Target, a zinc ribbon domain-containing protein from Oscillospiraceae: MGVLEDAVIKAKGAADFAGRKTGEFVELSKLRISIAEVDKKIEAEYLELGKMVYKASREHTDCTDYVQEKATAIDLLLKKRRDLEEKVNALRKVKKCPECSHENQFDANYCNKCGAKL
Starting binder, a nanobody: QVQLVESGGGLVQAGGSLRLSCAASGNIGNIYNMGWYRQTPGSQRELVATIVINKRRNAGNTNYVDSVKGRFTISGDNAKNTVYLQMSSLKPEDTAVYYCNLDASPRGGSRIYEYWGQGTQVTVSS

Computed backbone of the complex, before any changes:
């Protein structure tokens, strides 16, 4: 009686743990896809900016206002990418070194690779 | 240790289909992410599709980048420890080296649970 109830409780606990672990894998996968999508948008914006600057150079026209508007749009995308990356790092319990990009434990004060202050 | 072996790449005309396979061997565990990435010369390796594998359950959660939705399907076969990328309606823009990735460690600290294959070339001629 107690042995069967204990086995059911242990099986239930194992299923709950596996469900939570699976959820972490799913969340990480969705975040990585979102980052990949933002990266494609950033690449497209850089391409369009470069085309416009080249065209203005060949036509001897001023594109300063266009460049400023595009830079603002790119800044928003870069911020979105940074926010998503922070979510990935928080989920993975890591800090990235600002100098060498090495992944360190969340509670590290100095980079294990290059010694930079985190 | 885990090893990943990709296969199924090749030359195909635009509009055609290919099926990539990634066979995993070694002690993988019961829950992990697998993904397909692709890379052209001079560019960063980019994520294409992901699947969450849970060996206690069938069919995992799948996700795709927008450029391949409706054309590519990622799937898994737990009995063979293999994931597939079925590619259809192929475009010249899909030409790349395709890499299989396995990540059994959603939390960081150690990278010994992330693995890459050697890659398989896909060439789509117009």
């Amino acid at each position: 009686m107690g042995v069967l109830e204990d086995a059911v409780i242990k099986a239930k606990g194992a299923a709950d743990f596996a469900g939570r672990k699976t959820g972490e894998f799913v969340e990480l996968s969705k975040l990585r896809i979102s980052i990949a999508e933002v990266d494609k948008k950033i690449e497209a914006e850089y391409l369009e900016l470069g085309k416009m600057v080249y065209k203005a150079s060949r036509e001897h026209t001023d594109c300063t206002d266009y460049v400023q508007e595009k830079a603002t749009a790119i800044d928003l995308l870069l911020k979105k990418r940074r926010d998503l990356e922070e979510k990935v790092n928080a989920l993975r319990k890591v800090k990235k070194c600002p100098e060498c990009s090495h992944e360190n434990q969340f509670d590290a004060n100095y980079c294990n690779k290059c010694g930079a202050k985190l | 240790q885990v090893q990943l072996v990709e296969s199924g790449g090749g030359l195909v005309q635009a509009g055609g289909s290919l099926r990539l396979s990634c066979a995993a061997s070694g002690n993988i565990g019961n829950i992990y992410n697998m993904g397909w990435y692709r890379q052209t010369p001079g560019s960063q390796r980019e994520l294409v599709a992901t699947i969450v594998i849970n060996k206690r359950r069938n069919a995992g959660n799948t996700n795709y980048v927008d450029s391949v939705k409706g054309r590519f399907t990622i799937s898994g076969d737990n009995a063979k420890n293999t994931v597939y990328l079925q590619m259809s309606s192929l475009k010249p823009e899909d030409t790349a080296v395709y890499y299989c990735n396995l990540d059994a460690s959603p939390r960081g600290g150690s990278r010994i649970y992330e693995y890459w294959g050697q890659g398989t070339q896909v060439t789509v001629s117009s």

Both chains are numbered sequentially from their first residue, so binder positions do not follow an antibody numbering scheme. Every structure and outcome described here was computed, and no binding has been measured.

The site lies mostly on the target's helices, where F17, A18, K21, T22, E24, F25, V26, L28, S29, R32, I33, A36 and K40 offer a mixture of greasy patches, small polar groups and positive charge. R92, K93, V94 and E103 lie beside them. In the starting model, the binder's I31 and N33 (CDR1) and V52 (CDR2) met the target's F25, while T50 and N54 (CDR2) hydrogen-bonded to S29 and T22. In CDR3, D103 paired with the target's R32 and R107 with its E24. Framework residues L47, N61, N63, V65 and D66 extended the contact along the helix. This starting design was the first reference.

## Candidate 1: R56W + A104N

Our calculations indicated that R56W + A104N strongly disfavored complex formation with the target. In the reference, R56 in CDR2 only grazed the target's A18, and A104 in CDR3 only grazed F25. The variant gave no reliable model, so its new contacts cannot be read. Both replacements are larger than alanine, and crowding at position 104 may have contributed, but the mutations were not separated. The reference stayed as it was.

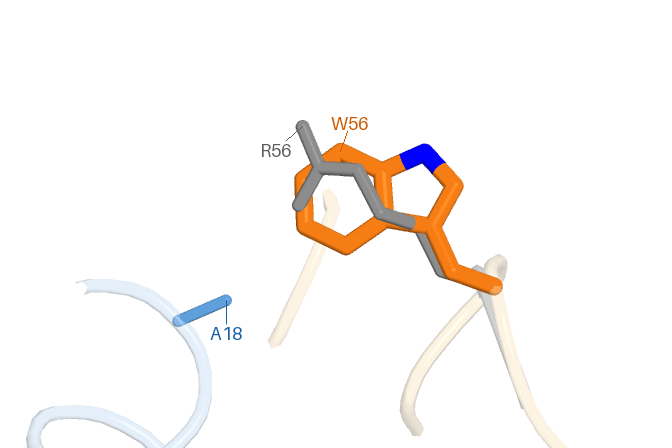
R56W laid onto the starting pose, with the old side chain in gray, the new one in orange and the target's A18 in blue. Here and below, any dashes link polar atoms that lie close in one sampled model; the text goes by what most predictions agree on, which may be fewer bonds.

## Candidate 2: Y32K + G109M

Swapped into the reference, the Y32K + G109M change was predicted to impair binding severely. Y32 in CDR1 had a slight contact with the target's F25, and G109 in CDR3 a slight one with V94. No trustworthy pose emerged for the variant. Contacts this light do not explain so large a predicted loss, nor do they show which mutation mattered more. Neither was kept.

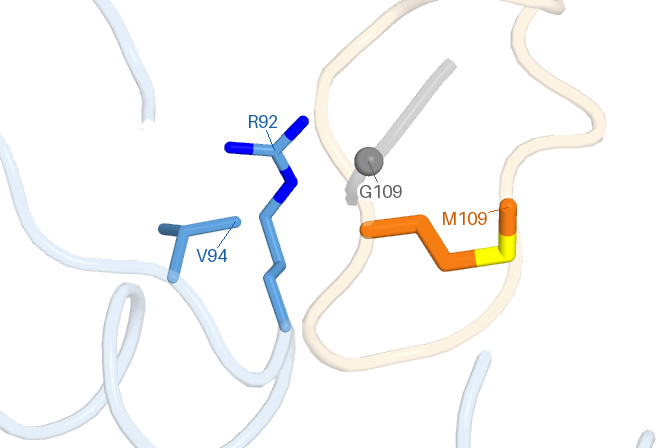
G109M laid onto the earlier pose, near the target's R92 and V94.

## Candidate 3: R107Y + R111S

Benchmarked against the reference, the R107Y + R111S variant ranked far lower for predicted binding. Both positions are in CDR3. R107 had formed a salt bridge with the target's E24 and lain against R92 and K93, whereas R111 had no lasting contact. Tyrosine carries no positive charge to pair with E24, which may be part of the loss, though the variant's own interface could not be modelled with confidence. The starting design remained the reference.

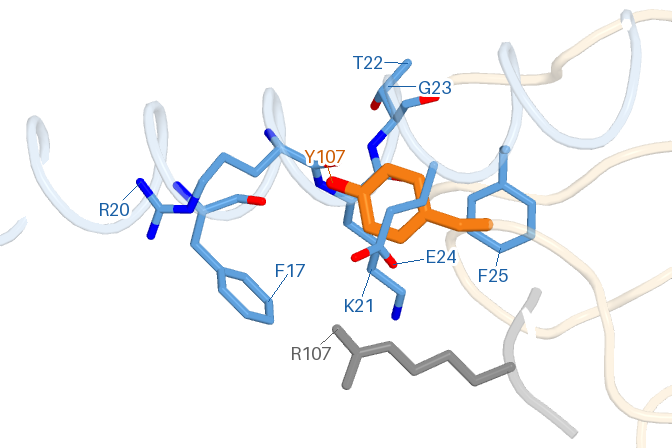
R107Y laid onto the earlier pose, with the target's K21, E24 and F25 among the residues drawn.

## Candidate 4: I31E

With I31E, predicted binding came out about equal to the reference. I31 in CDR1 had made nonpolar contact with the target's A18, K21 and F25. Glutamate kept the contact with F25 and used its side chain to hydrogen-bond to T22, both to the backbone and to the side chain. The new polar contacts probably offset the lost nonpolar ones. With no predicted gain, I31 was retained.

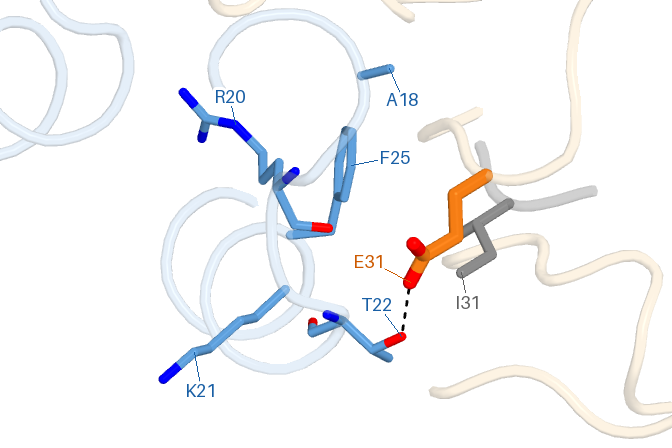
I31E beside the target's A18, K21, T22 and F25.

## Candidate 5: N33D + P106H

Our calculations indicated that N33D + P106H strongly disfavored complex formation with the target. N33 in CDR1 had hydrogen-bonded through its side chain to the backbone of the target's F25 and rested against that residue. P106 in CDR3 also touched F25. Aspartate would bring a negative charge to this largely nonpolar spot, a plausible cost, but the variant had no dependable pose and P106H may share the blame. Both mutations were dropped.

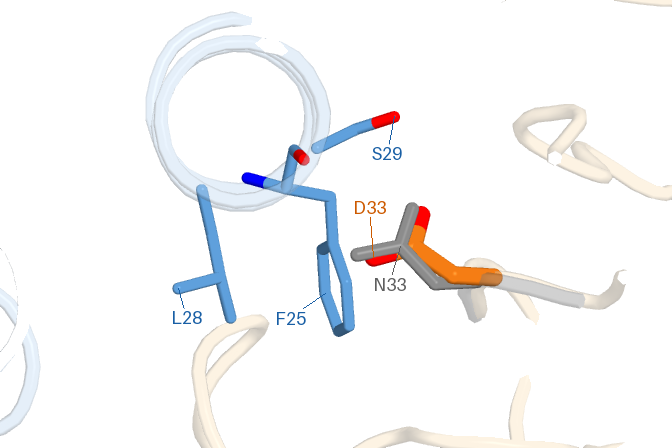
N33D laid onto the earlier pose, near the target's F25, L28 and S29.

## Candidate 6: V52T + A104L

Swapped into the reference, the V52T + A104L change was predicted to impair binding severely. V52 in CDR2 had made nonpolar contact with the target's F25 and V26, and A104 in CDR3 had touched F25 only lightly. Threonine is close to valine in size but more polar, so it may suit those two neighbors less well. The model was too uncertain to show what replaced the old contacts, and the pair cannot be untangled. The reference did not change.

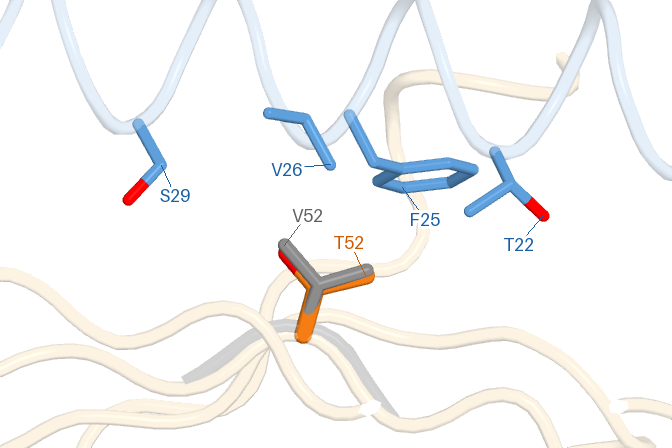
V52T laid onto the earlier pose, with the target's T22, F25, V26 and S29.

## Candidate 7: I31Q + T50L

Benchmarked against the reference, the I31Q + T50L variant ranked higher for predicted binding. In CDR1, Q31 gave up the contacts with the target's A18 and K21, kept F25, and hydrogen-bonded to the backbone and side chain of T22. In CDR2, T50 had hydrogen-bonded to S29; L50 instead lay against S29 and R32.

The binder also settled differently. S105 now hydrogen-bonded to the target's R92, while P106 contacted L28 and made a backbone hydrogen bond to K21. The R107 salt bridge with E24 and the backbone pairing of G108 with R92 were lost. Leucine's larger nonpolar surface may have helped, but the gain belongs to the pair. Both mutations entered the new reference.

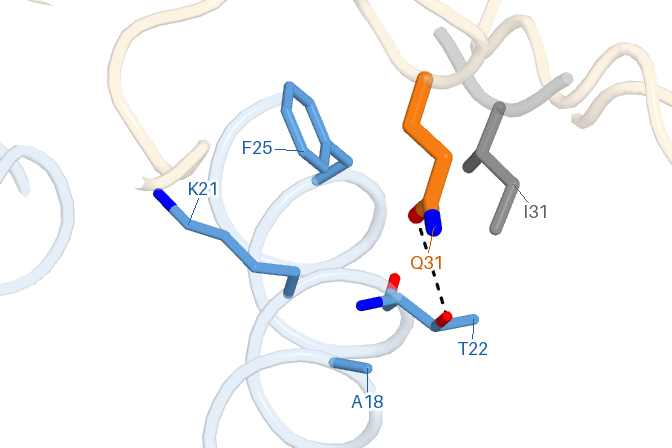
I31Q beside the target's A18, K21, T22 and F25.

## Candidate 8: N33L + Y113G

With N33L + Y113G, predicted binding came out stronger than for the reference. N33 had held the backbone of the target's F25; L33 gave up that hydrogen bond and packed against L28 and S29. Position 113 in CDR3 had no lasting contact before or after. Nearby, E114 gained a salt bridge with the target's R32, though it also came close to the like-charged E103.

Leucine's nonpolar side chain is a natural match for L28, but Y113G was never tested apart from it. Both were carried forward, joining Q31 and L50.

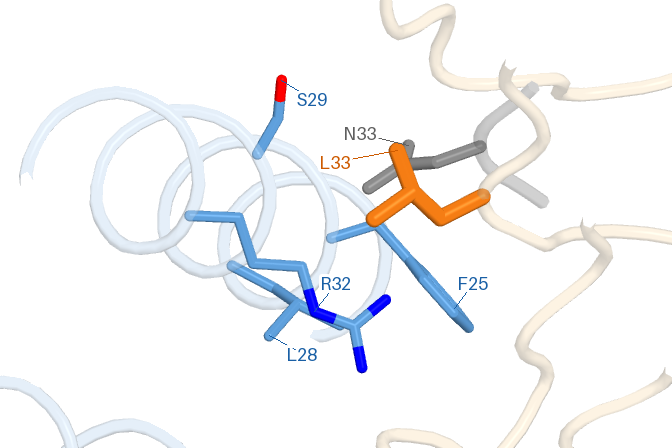
N33L beside the target's F25, L28, S29 and R32.

## Candidate 9: Y32W + L50R

Our calculations indicated that Y32W + L50R strongly disfavored complex formation with the target. Y32 had only a slight contact with the target's F25, while L50 rested on S29. Arginine at position 50 would place positive charge near the target's R32, and repulsion there may have hurt. With no reliable pose for the variant and two mutations made together, that remains a suggestion. Y32 and L50 stayed.

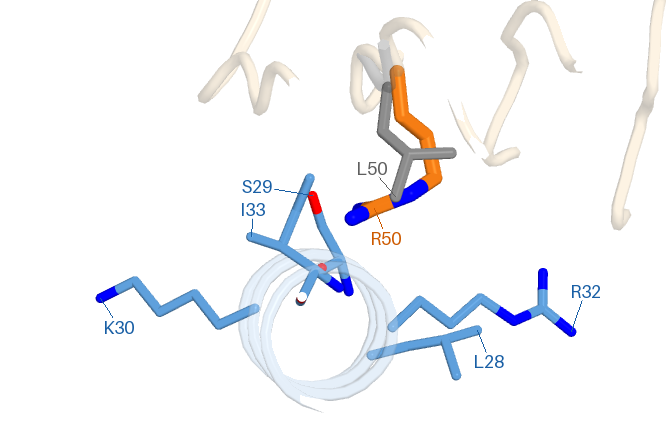
L50R laid onto the earlier pose, with the target's S29, K30, R32 and I33 among the residues drawn.

## Candidate 10: I112V

Swapped into the reference, the I112V change was not predicted to alter binding. I112, late in CDR3, had packed against the target's V94 and E103. The shorter valine kept V94 and lost E103. Since both side chains are nonpolar, the surviving contact with V94 may have been enough. I112 was kept.

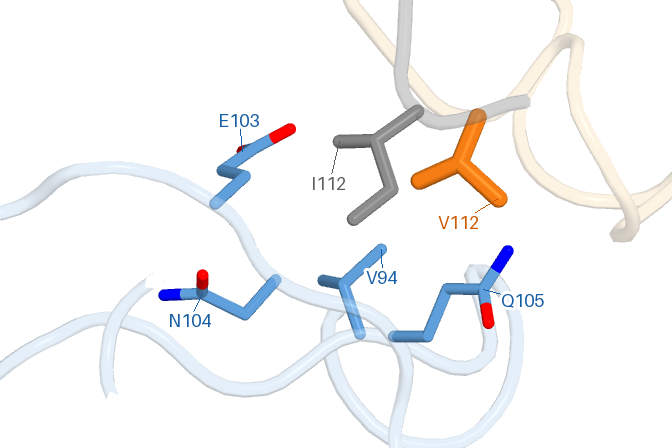
I112V beside the target's V94, E103, N104 and Q105.

## Candidate 11: L33G + P106T

Benchmarked against the reference, the L33G + P106T variant ranked far lower for predicted binding. L33 had packed against the target's L28 and S29; G33 made only a faint contact with F25. P106 had brushed several residues, including K21, F25 and R92, and T106 held none steadily. S105 also lost its contact with R92, although L50 gained one with R32.

Glycine has no side chain to cover L28, which probably accounts for some of the loss. P106T may account for the rest. Neither was adopted.

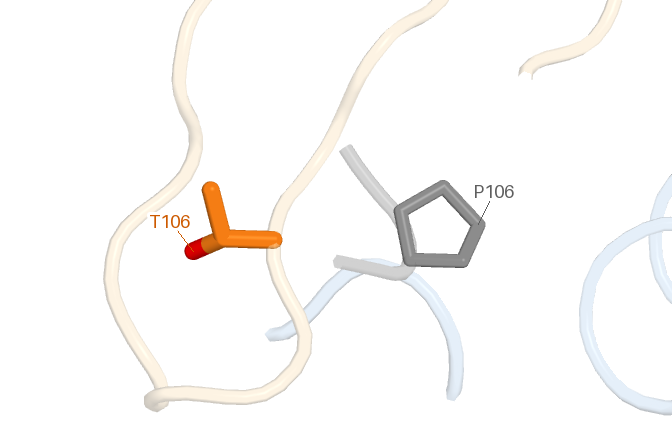
P106T, with the old binder laid onto the new pose and no target residue close enough to be drawn.

## Candidate 12: L33W + L50Y

With L33W + L50Y, predicted binding came out far weaker than for the reference. The two leucines had covered neighboring ground, L33 on the target's L28 and S29, and L50 on S29. Both replacements are bulky aromatics, and the space may be too tight for one or both. No confident model was available to test that idea, and the mutations were not tried singly. Both leucines remained.

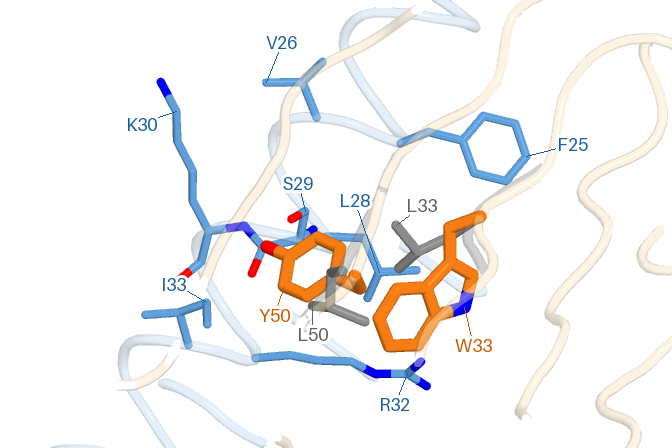
L33W and L50Y laid onto the earlier pose, with the target's F25, L28, S29 and R32 among the residues drawn.

## Candidate 13: L50N + G108E

Our calculations indicated that L50N + G108E was neutral toward complex formation with the target. N50 still lay against the target's S29 and added hydrogen bonds to its backbone and side chain. In CDR3, G108 had no lasting contact, and E108 only skimmed K21. Elsewhere, Q31 lost its packing on T22 and L47 its contact with A36. The added polar contacts may have been balanced by these losses. L50 and G108 were retained.

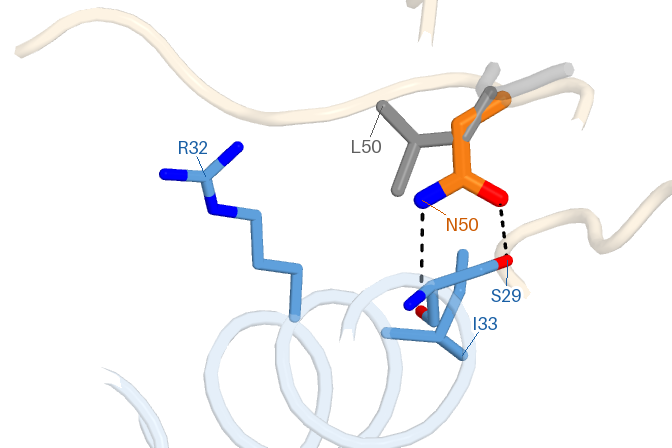
L50N beside the target's S29, R32 and I33.

## Candidate 14: G109R + R111Y

Swapped into the reference, the G109R + R111Y change was not predicted to alter binding. G109 had made a backbone hydrogen bond to the target's Q105, which R109 lost. Position 111 had no lasting contact with either side chain. S105 also lost its packing on R92, and E114 its salt bridge with R92. The contacts do not explain why these losses carried no predicted penalty. The reference kept G109 and R111.

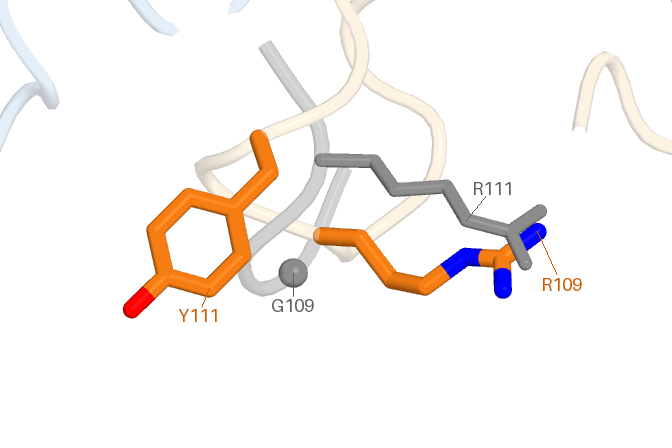
G109R and R111Y, with the old binder laid onto the new pose and no target residue close enough to be drawn.

## Candidate 15: Q31I + N54D

Benchmarked against the reference, the Q31I + N54D variant ranked equally for predicted binding. This restored the original isoleucine at position 31, which gave up the hydrogen bonds to the target's T22 and packed on K21 and F25. In CDR2, D54 hydrogen-bonded to T22 just as N54 had. Nonpolar contact at position 31 may simply have replaced polar contact of similar worth. Q31 and N54 were kept.

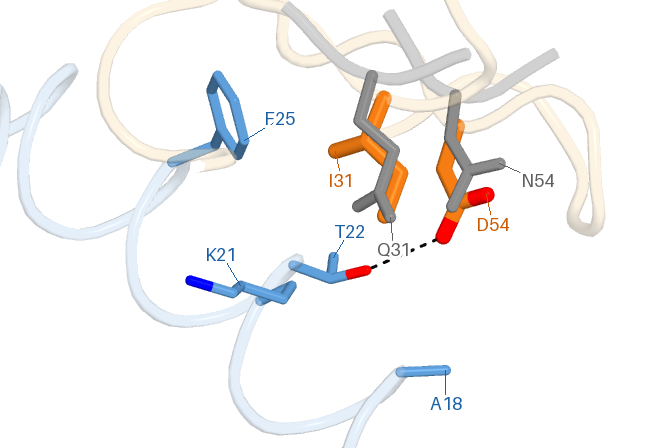
Q31I and N54D beside the target's A18, K21, T22 and F25.

## Candidate 16: V52L + S110L

With V52L + S110L, predicted binding came out about equal to the reference. L52 kept the contacts with the target's F25 and V26, as expected of another nonpolar side chain. In CDR3, S110 had held nothing steadily, whereas L110 packed on K93 and made a backbone hydrogen bond to K21.

The binder shifted as well: L50 moved from S29 to I33, D103 touched L28, and S105 hydrogen-bonded to K21, while L47 lost R32 and N61 lost V26. Neither mutation was carried forward.

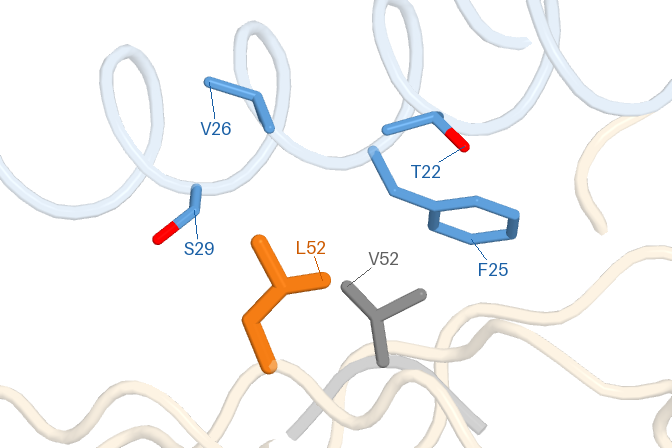
V52L beside the target's T22, F25, V26 and S29.

## Candidate 17: R107S

Our calculations indicated that R107S was neutral toward complex formation with the target. In this reference R107 no longer paired with the target's E24 and only grazed K21. S107 made a backbone hydrogen bond to K21. With the salt bridge already gone, the arginine's charge probably had little left to contribute. R107 stayed in place.

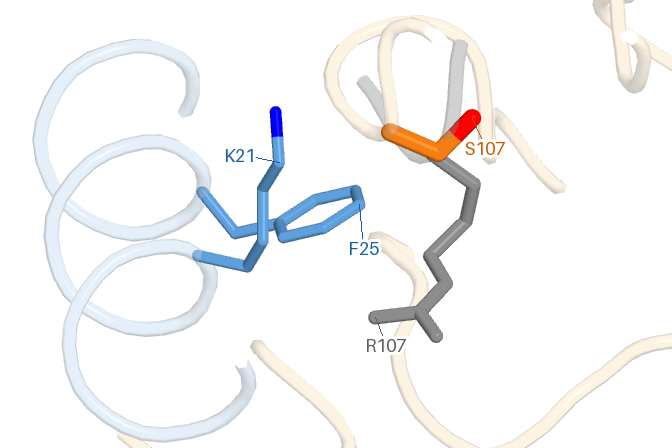
R107S beside the target's K21 and F25.

## Candidate 18: D103N

Swapped into the reference, the D103N change was predicted to boost binding. D103 in CDR3 had formed salt bridges with the target's R32 and R92. N103 gave those up, hydrogen-bonded to R32 and packed on L28. The pose moved too: L50 regained contact with R32, S105 hydrogen-bonded to K21 and S110 packed on K93, while Q31 lost some contact with T22 and S105 lost R92.

Losing two salt bridges would not by itself suggest a gain. Uncharged asparagine may sit more easily beside L28, but the contacts give only a partial explanation. As the only mutation made, D103N earns the predicted improvement, and it was carried forward.

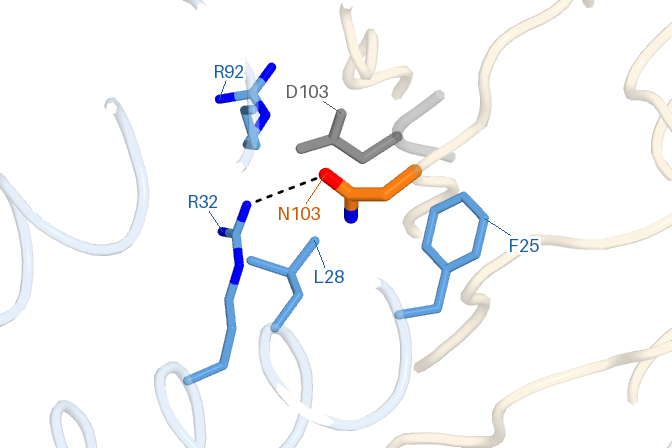
D103N beside the target's F25, L28, R32 and R92.

## The final design

The overall best design carried I31Q, N33L, T50L, D103N and Y113G, and was predicted to bind far better than the starting nanobody: QVQLVESGGGLVQAGGSLRLSCAASGNIGNQYLMGWYRQTPGSQRELVALIVINKRRNAGNTNYVDSVKGRFTISGDNAKNTVYLQMSSLKPEDTAVYYCNLNASPRGGSRIGEYWGQGTQVTVSS

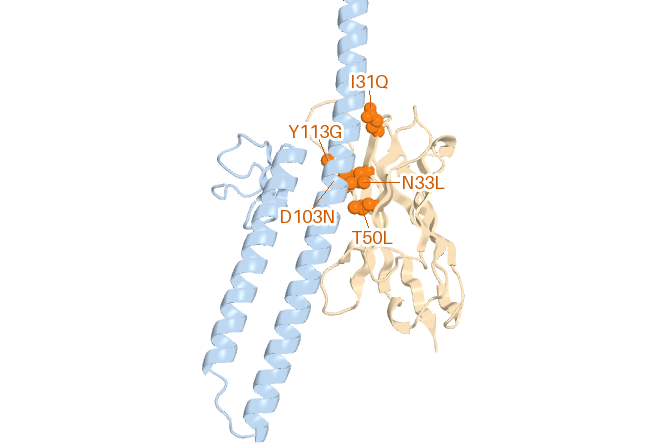
The whole final complex, with the target in pale blue, the binder in pale orange and the side chains that differ from the start as orange spheres.

## What this target wants from a binder

The predictions favor a nonpolar CDR1 and CDR2 core over the target's helices. Position 33 did best with leucine, which in the final model reaches F25, L28 and S29; glycine, tryptophan and aspartate all appeared in pairs that fared far worse. Position 52 wants a nonpolar side chain against F25 and V26: leucine was tolerated, while threonine appeared in a failed pair. At position 50, leucine fits S29 and R32 and asparagine was tolerated, but arginine and tyrosine are risky, again on paired evidence.

Around that core, small polar contacts suffice. Position 31 accepted isoleucine, glutamate or glutamine, and position 54 can reach T22 with asparagine or aspartate. At position 103, near R32 and L28, neutral asparagine was predicted to be better than aspartate, so an added salt bridge is not automatically a gain.

In CDR3, I112 supports the edge through nonpolar contact and backbone hydrogen bonds to R92, and valine was tolerated there. E114 pairs with R32 despite lying near E103. R107 mattered little once its bond to E24 was gone. Changes at Y32, A104 and P106 call for caution, since every pair containing one fared far worse, although none was tested alone. Framework residues Y37, E46, L47, N61 and N63 also touch the helices in the final model, with E46 pairing with K40. They were never varied, so keeping them is the prudent choice rather than a tested one.